User: How can a small protein grip a site that mixes greasy helix side chains, charged groups and an exposed loop backbone? The target is a Legionella GNAT-family acetyltransferase.

Target: MIPRRAHTTDINIINTLIRESKGHWGYTETFLDEFMKQWGIKEHYIHTNEVVLLEKEKELISLFAFKINEEQLPELDLFFVHRNQIGKGIGKIMWQHVMHYAVEQNWTEFKIIADPHAEQFYQYMGAKNIGVFESFPGRFVPAMMFQLPHLDGYANA

Starting minibinder: MEGLEIVVFKVDKEKDLDPNKRYKFLVIVSNEKGIAAPLVAKAKKVGELEPVIKIAIENLEKRTQ

Predicted starting complex, target first:
Amino acid sequence: MIPRRAHTTDINIINTLIRESKGHWGYTETFLDEFMKQWGIKEHYIHTNEVVLLEKEKELISLFAFKINEEQLPELDLFFVHRNQIGKGIGKIMWQHVMHYAVEQNWTEFKIIADPHAEQFYQYMGAKNIGVFESFPGRFVPAMMFQLPHLDGYANA
Amino acid sequence: MEGLEIVVFKVDKEKDLDPNKRYKFLVIVSNEKGIAAPLVAKAKKVGELEPVIKIAIENLEKRTQ
């Protein structure tokens, strides 16, 4: 399975994956309808950010996206695995590609504003809590950082 | 070590005619208990990464016991 960059023709399948992944955590259909209306990705998101898709047998099974946030720092903005792929190691595979992309960009770290349901996964991958972020009035979510150590000057004697 | 996986990405994509050019590599090791912090190192080829891979495996052991 080799990831590919998203195109604007992928917007519908991307938003379907996002909605279904959020729905896995028990949100109502009414909530999901409103969430997708406000936060569903659009064409300009694809043009301004890096969106990477993983497909299996022509079906979208996972995606990630990076943006440069308001602090001018790289931020992992989207990371989803299709609900029918949970427990099959797809999250780890996509995380390897997240790290690969970050190294290609010469980043030594990136920020994650994590859904609480995903916090444990990011901790398992090695991200560290650095605080909280108020996503809505009265709602606080984990702020996390992932480090990519470089072995500068290593000698192969 | 049960379930050890070693993944190496060669990050630099451009060819270079210099036979001494060193490329950036991303080294990731994991097992059934966890995943080590990734390591980024420069080498001429994958075969030179054995010491980096050894460090990554040691880091994995510390994280998983």

Expert: It has to cover nonpolar surface while giving buried polar groups partners. All structures and binding effects here are computed, and none is measured.

User: What happens to binding with V11A, L26F and A41L?

Expert: It is predicted to weaken sharply, and no reliable complex emerges. In the starting binder, loop residue Val11 touches target Val103 and Glu104, second-strand Leu26 rests on target Met99, His100 and Val103, and third-strand Ala41 grazes target Leu151. Shrinking one side chain and enlarging two may spoil the fit.

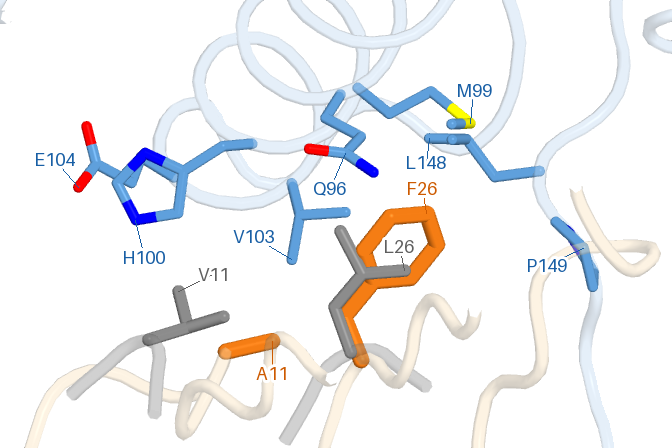
L26F and V11A near target Met99, His100, Val103 and Glu104, with old side chains gray, new ones orange and target residues blue. Each close-up shows one of several predicted models, with close polar atoms joined by dashes; the text follows the consensus of the predictions, so the two can differ.

User: Claim: S30D, G34L and R63A improve on the parent sequence. Agree or disagree?

Expert: Disagree; predicted binding is worse. Binder Asp30 turns a hydrogen bond with target Lys92 into a salt bridge, but Leu34 loses glycine's backbone hydrogen bond to target Tyr124, and Ala63 drops a faint contact. The losses may outweigh the charge pairing.

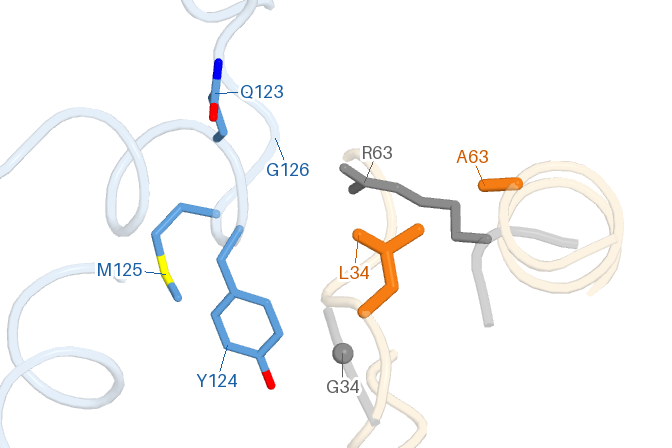
R63A and G34L near target Gln123, Tyr124 and Met125.

User: Is the K10H, K24I variant predicted to bind more strongly?

Expert: No, much more weakly. Binder position 10 only brushes target His100 either way. Second-strand Lys24, however, hydrogen-bonds to target Asn106 and the Val103 backbone. Isoleucine's side chain can do neither, making it the likelier culprit.

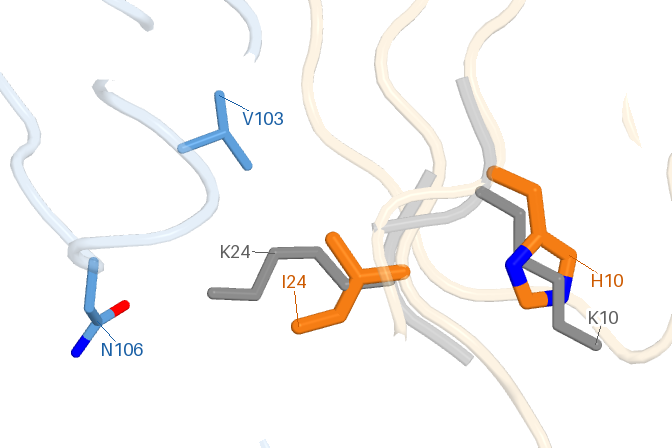
K24I and K10H, with target Val103 and Asn106.

User: Claim: the P38E, V40L variant and the parent sequence bind about equally. True or false?

Expert: False; the variant is predicted to bind far worse. On the binder's third strand, Glu38 loses proline's contacts with target Phe146 and Leu148, while Leu40 loses valine's backbone hydrogen bonds to target Pro149 and Leu151. Both a charge beside greasy residues and broken strand pairing could be costly.

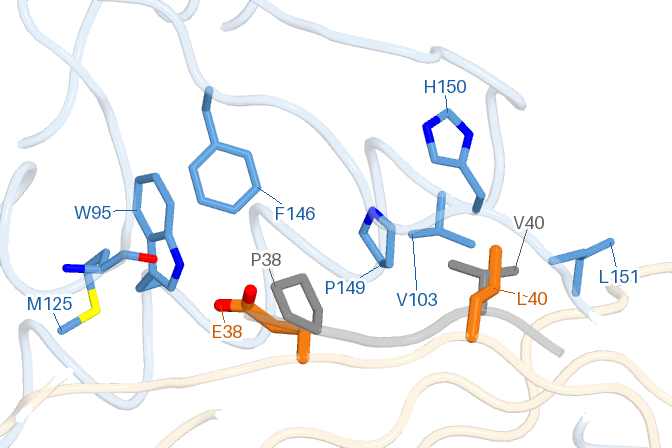
V40L and P38E near target Val103, Phe146, Pro149 and Leu151.

User: Is binding preserved with I35Y and V52D?

Expert: Preserved and improved, in the prediction, so this becomes the parent sequence. Binder Tyr35 lies against target Tyr124, whereas isoleucine touched Met125. The backbone hydrogen bond to Tyr124 passes from binder Gly34 to Ala36. On the binder's helix, Asp52 keeps target Leu151 but loses Tyr154. Aromatic packing may explain the gain, though neither substitution is tested alone.

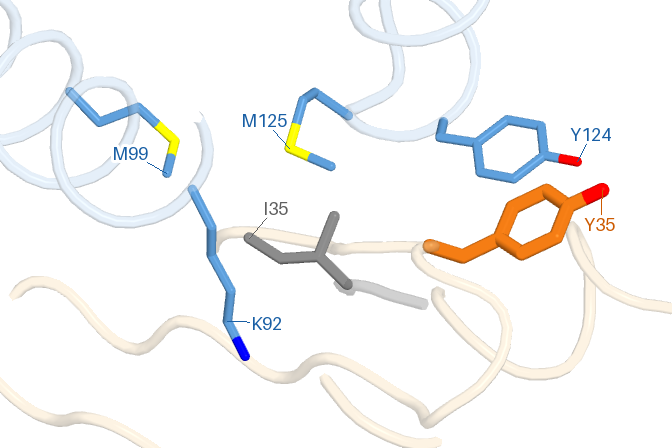
I35Y beside target Tyr124 and Met125.

User: Is I28M a help, a hindrance, or neither?

Expert: Neither, by prediction, so it is not kept. On the binder's second strand, methionine covers target Gln96 and Met99 just as isoleucine does, although binder Ser30 loses its hydrogen bond to target Lys92.

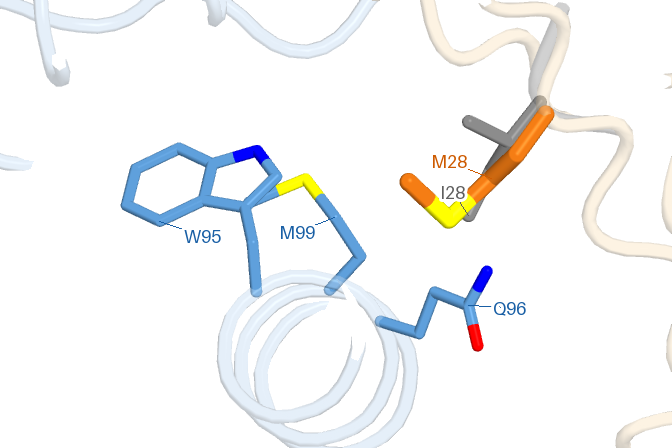
I28M beside target Gln96 and Met99.

User: What happens if we go with A43N?

Expert: Predicted binding improves, and the substitution is carried forward. Binder Ala43 has no lasting contact, whereas asparagine hydrogen-bonds to target Asp152 and touches Tyr154. Neighbouring binder Lys42 gains backbone hydrogen bonds to target Leu151 and Gly153, suggesting that the third strand pairs further along the target loop.

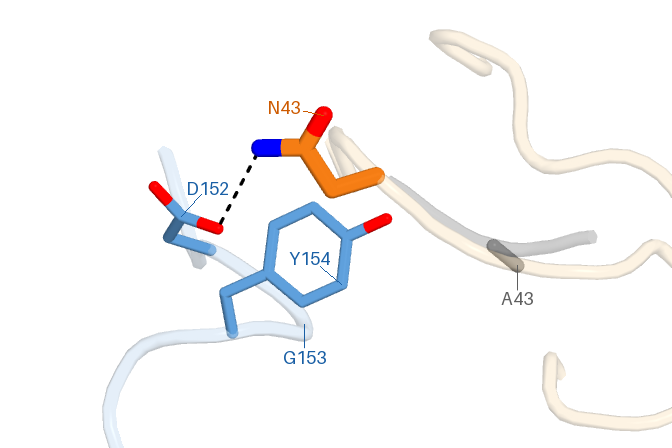
A43N near target Asp152, Gly153 and Tyr154, with the old binder laid onto the new pose.

User: Claim: V11K, I28R and S30E make a better binder. Agree?

Expert: Disagree; it is predicted to bind far worse. Binder Lys11 abandons valine's contacts with target His100, Val103 and Glu104, and Arg28 keeps target Met99 but loses Gln96. Binder Glu30 bonds to target Lys92 and Tyr124, yet the whole pose shifts. Charges probably substitute poorly for the nonpolar packing.

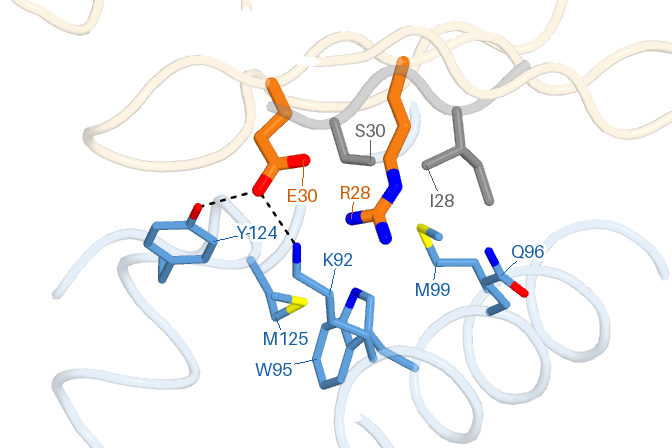
I28R and S30E near target Lys92, Gln96, Met99 and Tyr124.

User: Does I28M strengthen binding now that the parent sequence carries Asn43?

Expert: No, predicted binding is much weaker. Binder Met28 still touches target Gln96 and Met99, while binder Phe9 and Leu26 lose target His100. The local contacts do not explain why this substitution fares so differently here.

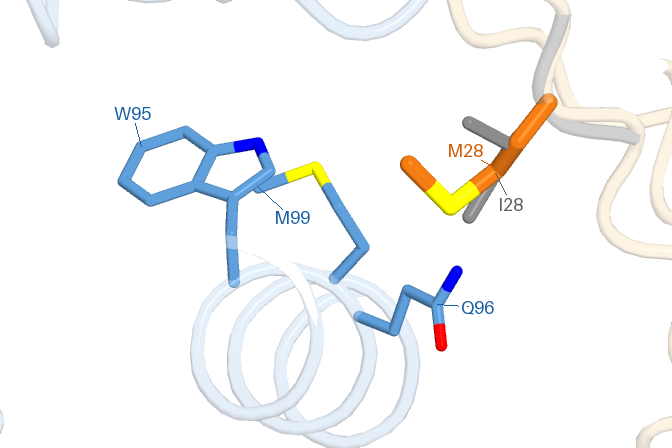
I28M near target Trp95, Gln96 and Met99.

User: Claim: N43G leaves binding about equal. True or false?

Expert: False; it is predicted to bind worse. Glycine gives up the contacts with target Asp152 and Tyr154, and binder Lys42 loses its backbone pairing. This supports the inference that asparagine steadies that end of the strand.

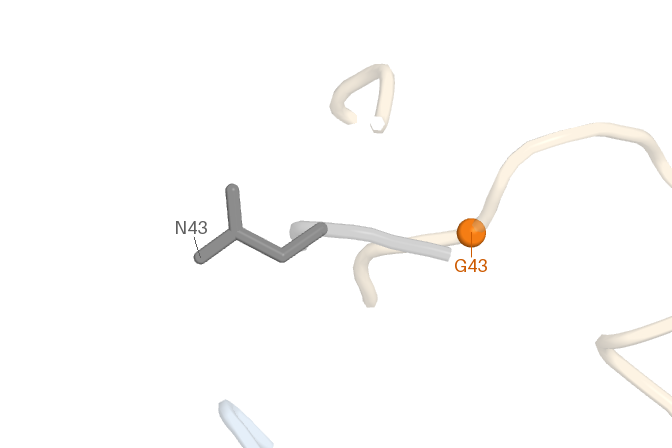
N43G, with the old binder laid onto the new pose and no target residue close enough to draw.

User: Is binding preserved with I28M, A36F and A37F?

Expert: Yes, essentially preserved in the prediction, and the parent sequence stays. Binder Phe36 keeps alanine's contacts and also reaches target Trp95, Gln96 and Met99. Binder Phe37 newly touches target Pro149, and Met28 packs like isoleucine. Lost hydrogen bonds from binder Lys24 and Asn43 may offset the added packing.

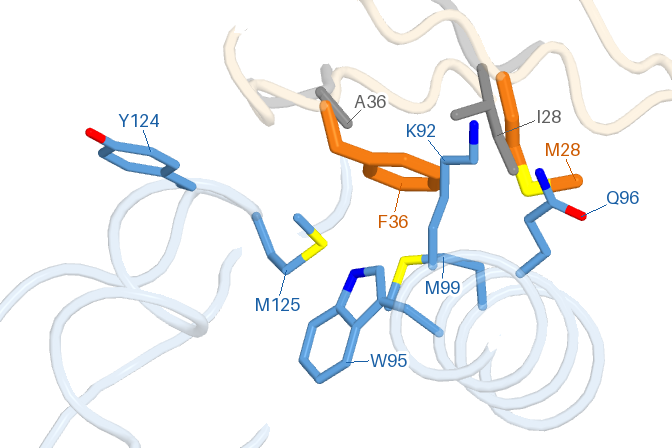
A36F and I28M near target Trp95, Gln96, Met99 and Met125.

User: What is your verdict on I28M, A36F and D52V?

Expert: A predicted help, and all three are carried forward. Binder Phe36 again spreads over target Trp95, Gln96, Met99 and Met125, with Met28 on Gln96 and Met99. Binder position 52, valine once more, only skims target Leu151, as aspartate did. The ring plausibly fills a nonpolar patch, but the previous variant has it too, so leaving Ala37 alone or restoring Val52 also seems to matter.

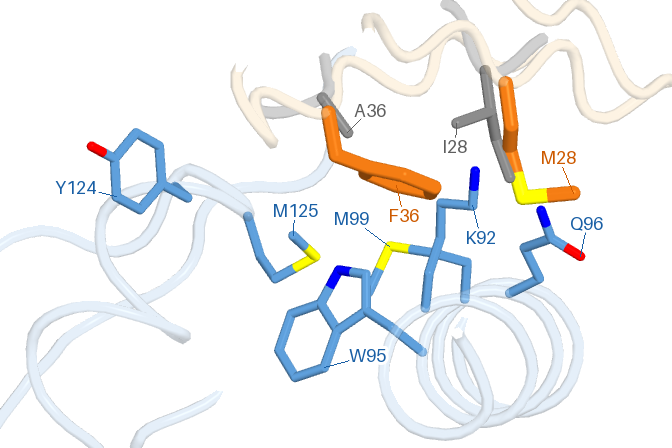
A36F and I28M beside target Trp95, Met99, Tyr124 and Met125.

User: What happens with F9Y, Y35E and F36M?

Expert: Predicted binding gets weaker. On the binder's first strand, Tyr9 keeps target His100 but loses Gln96. Binder Glu35 still touches target Tyr124, without a ring, and Met36 loses target Gln96 and Met99. Reduced coverage of the helix is a plausible cause.

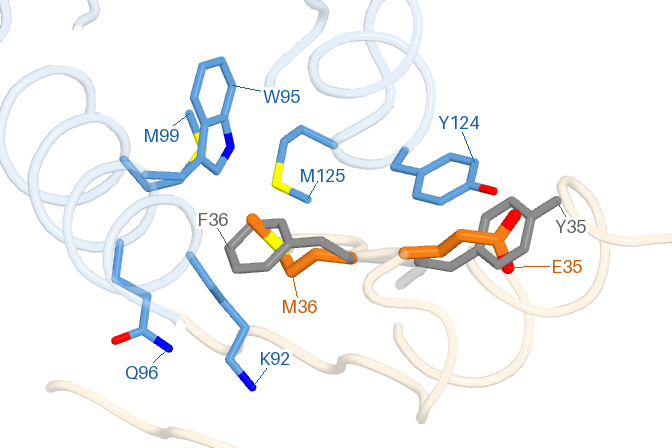
F36M and Y35E near target Trp95, Met99 and Tyr124.

User: Claim: Y35Q, F36M and K44I beat the parent sequence. Agree or disagree?

Expert: Disagree; predicted binding is worse. Binder Gln35 stays against target Tyr124, and Ile44 gains target Gly153. Binder Met36 picks up target Lys92 but loses Trp95, Gln96 and Met99. This variant and the previous one remove both rings together, so their separate value is unclear.

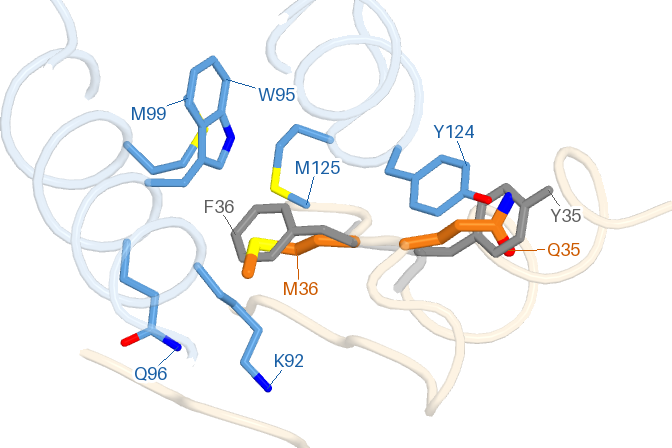
F36M and Y35Q near target Lys92, Trp95, Tyr124 and Met125.

User: Is the F9R, L39I variant predicted to bind more strongly?

Expert: No, it appears comparable and is not kept. Binder Arg9 trades packing on target Gln96 and His100 for a hydrogen bond to His97, perhaps an even exchange. Binder Ile39, similarly nonpolar, keeps leucine's contacts with target Pro149, His150 and Leu151.

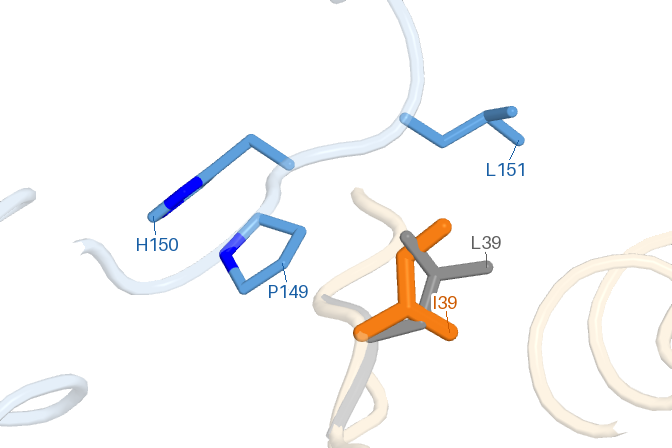
L39I beside target Pro149, His150 and Leu151.

User: Claim: L39I, V40A and A41N leave binding about equal. True or false?

Expert: False; predicted binding is far worse. The binder strand slips: Ile39 takes over Val40's packing and its backbone bonds to target Pro149 and Leu151. Binder Ala40 barely makes contact, and Asn41 leaves target Leu151 to hydrogen-bond with His150 and Asp152. Since the previous variant tolerates L39I, the other substitutions are likelier causes.

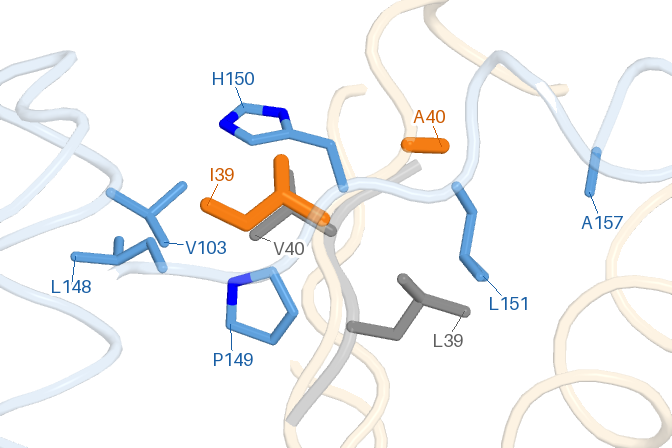
L39I and V40A near target Val103, Leu148, Pro149 and Leu151.

User: Is binding preserved with M28N and N43H?

Expert: No, it is predicted to be reduced. Binder Asn28 keeps target Met99 but loses Gln96, and binder Glu5 and Ser30 both release target Lys92. Binder His43 touches target Tyr154, whereas Asn43 has no lasting contact in this parent sequence. A short polar side chain at 28 may cover the helix poorly.

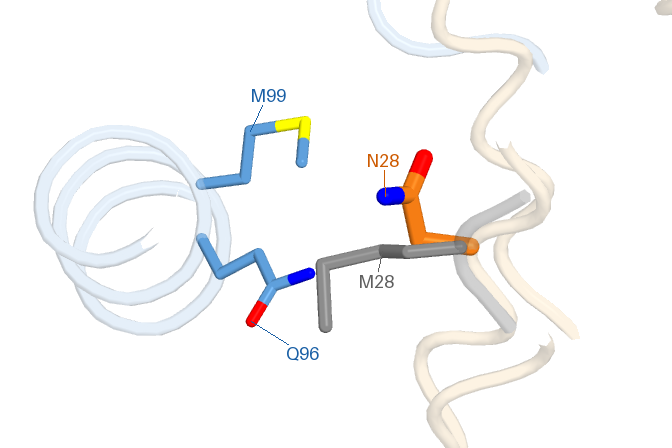
M28N beside target Gln96 and Met99.

User: Are V11T and G34L a help, a hindrance, or neither?

Expert: A large predicted hindrance, with no trustworthy pose. Threonine adds a hydroxyl where binder Val11 meets target His100 and Val103, and leucine adds bulk where binder Gly34 skirts target Tyr124 and Met125. Either could be responsible.

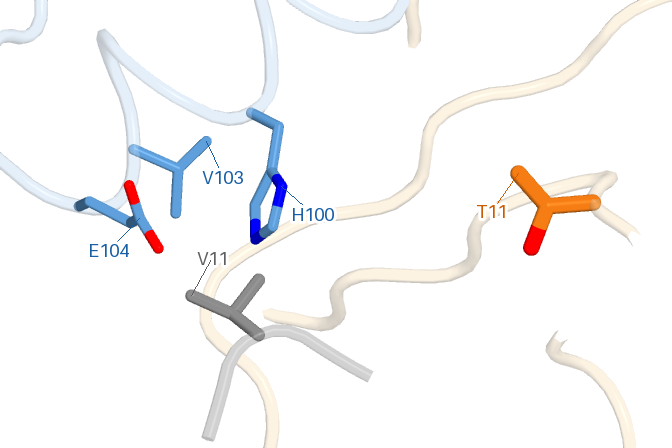
V11T near target His100, Val103 and Glu104, with the variant laid onto the earlier design's pose.

User: Which design is best overall?

Expert: The one carrying I28M, I35Y, A36F and A43N, which is predicted to bind far better than the start.

Final binder: MEGLEIVVFKVDKEKDLDPNKRYKFLVMVSNEKGYFAPLVAKNKKVGELEPVIKIAIENLEKRTQ

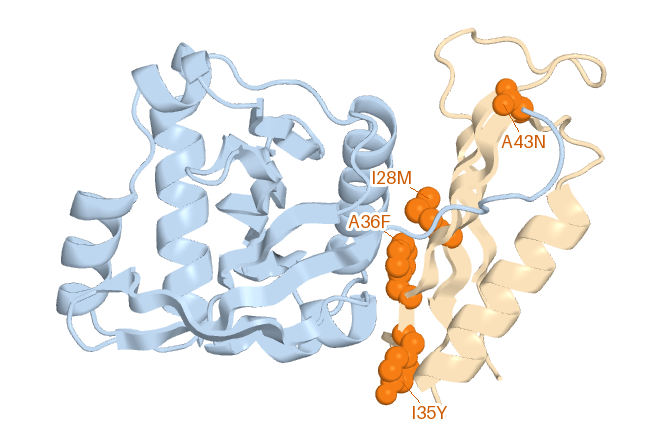
The final complex, with the target pale blue, the binder pale orange and side chains differing from the start as orange spheres.

User: What does this target want from a binder?

Expert: The predictions favor nonpolar coverage of the target helix from Trp95 to Val103, supplied by binder Val11, Leu26, Phe36 and methionine or isoleucine at 28, depending on context. Binder Tyr35 suits target Tyr124, and Pro38 suits target Phe146 and Leu148. Binder Val40 holds the strand pairing with target Pro149 and Leu151, beside leucine or isoleucine at 39.

Polar groups fit at the edges: binder Glu5 and Ser30 at target Lys92, and binder Lys24 at target Asn106. Binder Asn43 is favored over alanine or glycine, although its contacts do not persist in the final model.

The predictions argue against polar or charged residues at binder positions 11, 28 and 38, bulk at 34, resizing Val40, and removing Lys24 or the paired rings at 35 and 36. Most of these warnings rest on combined substitutions, so individual blame remains uncertain.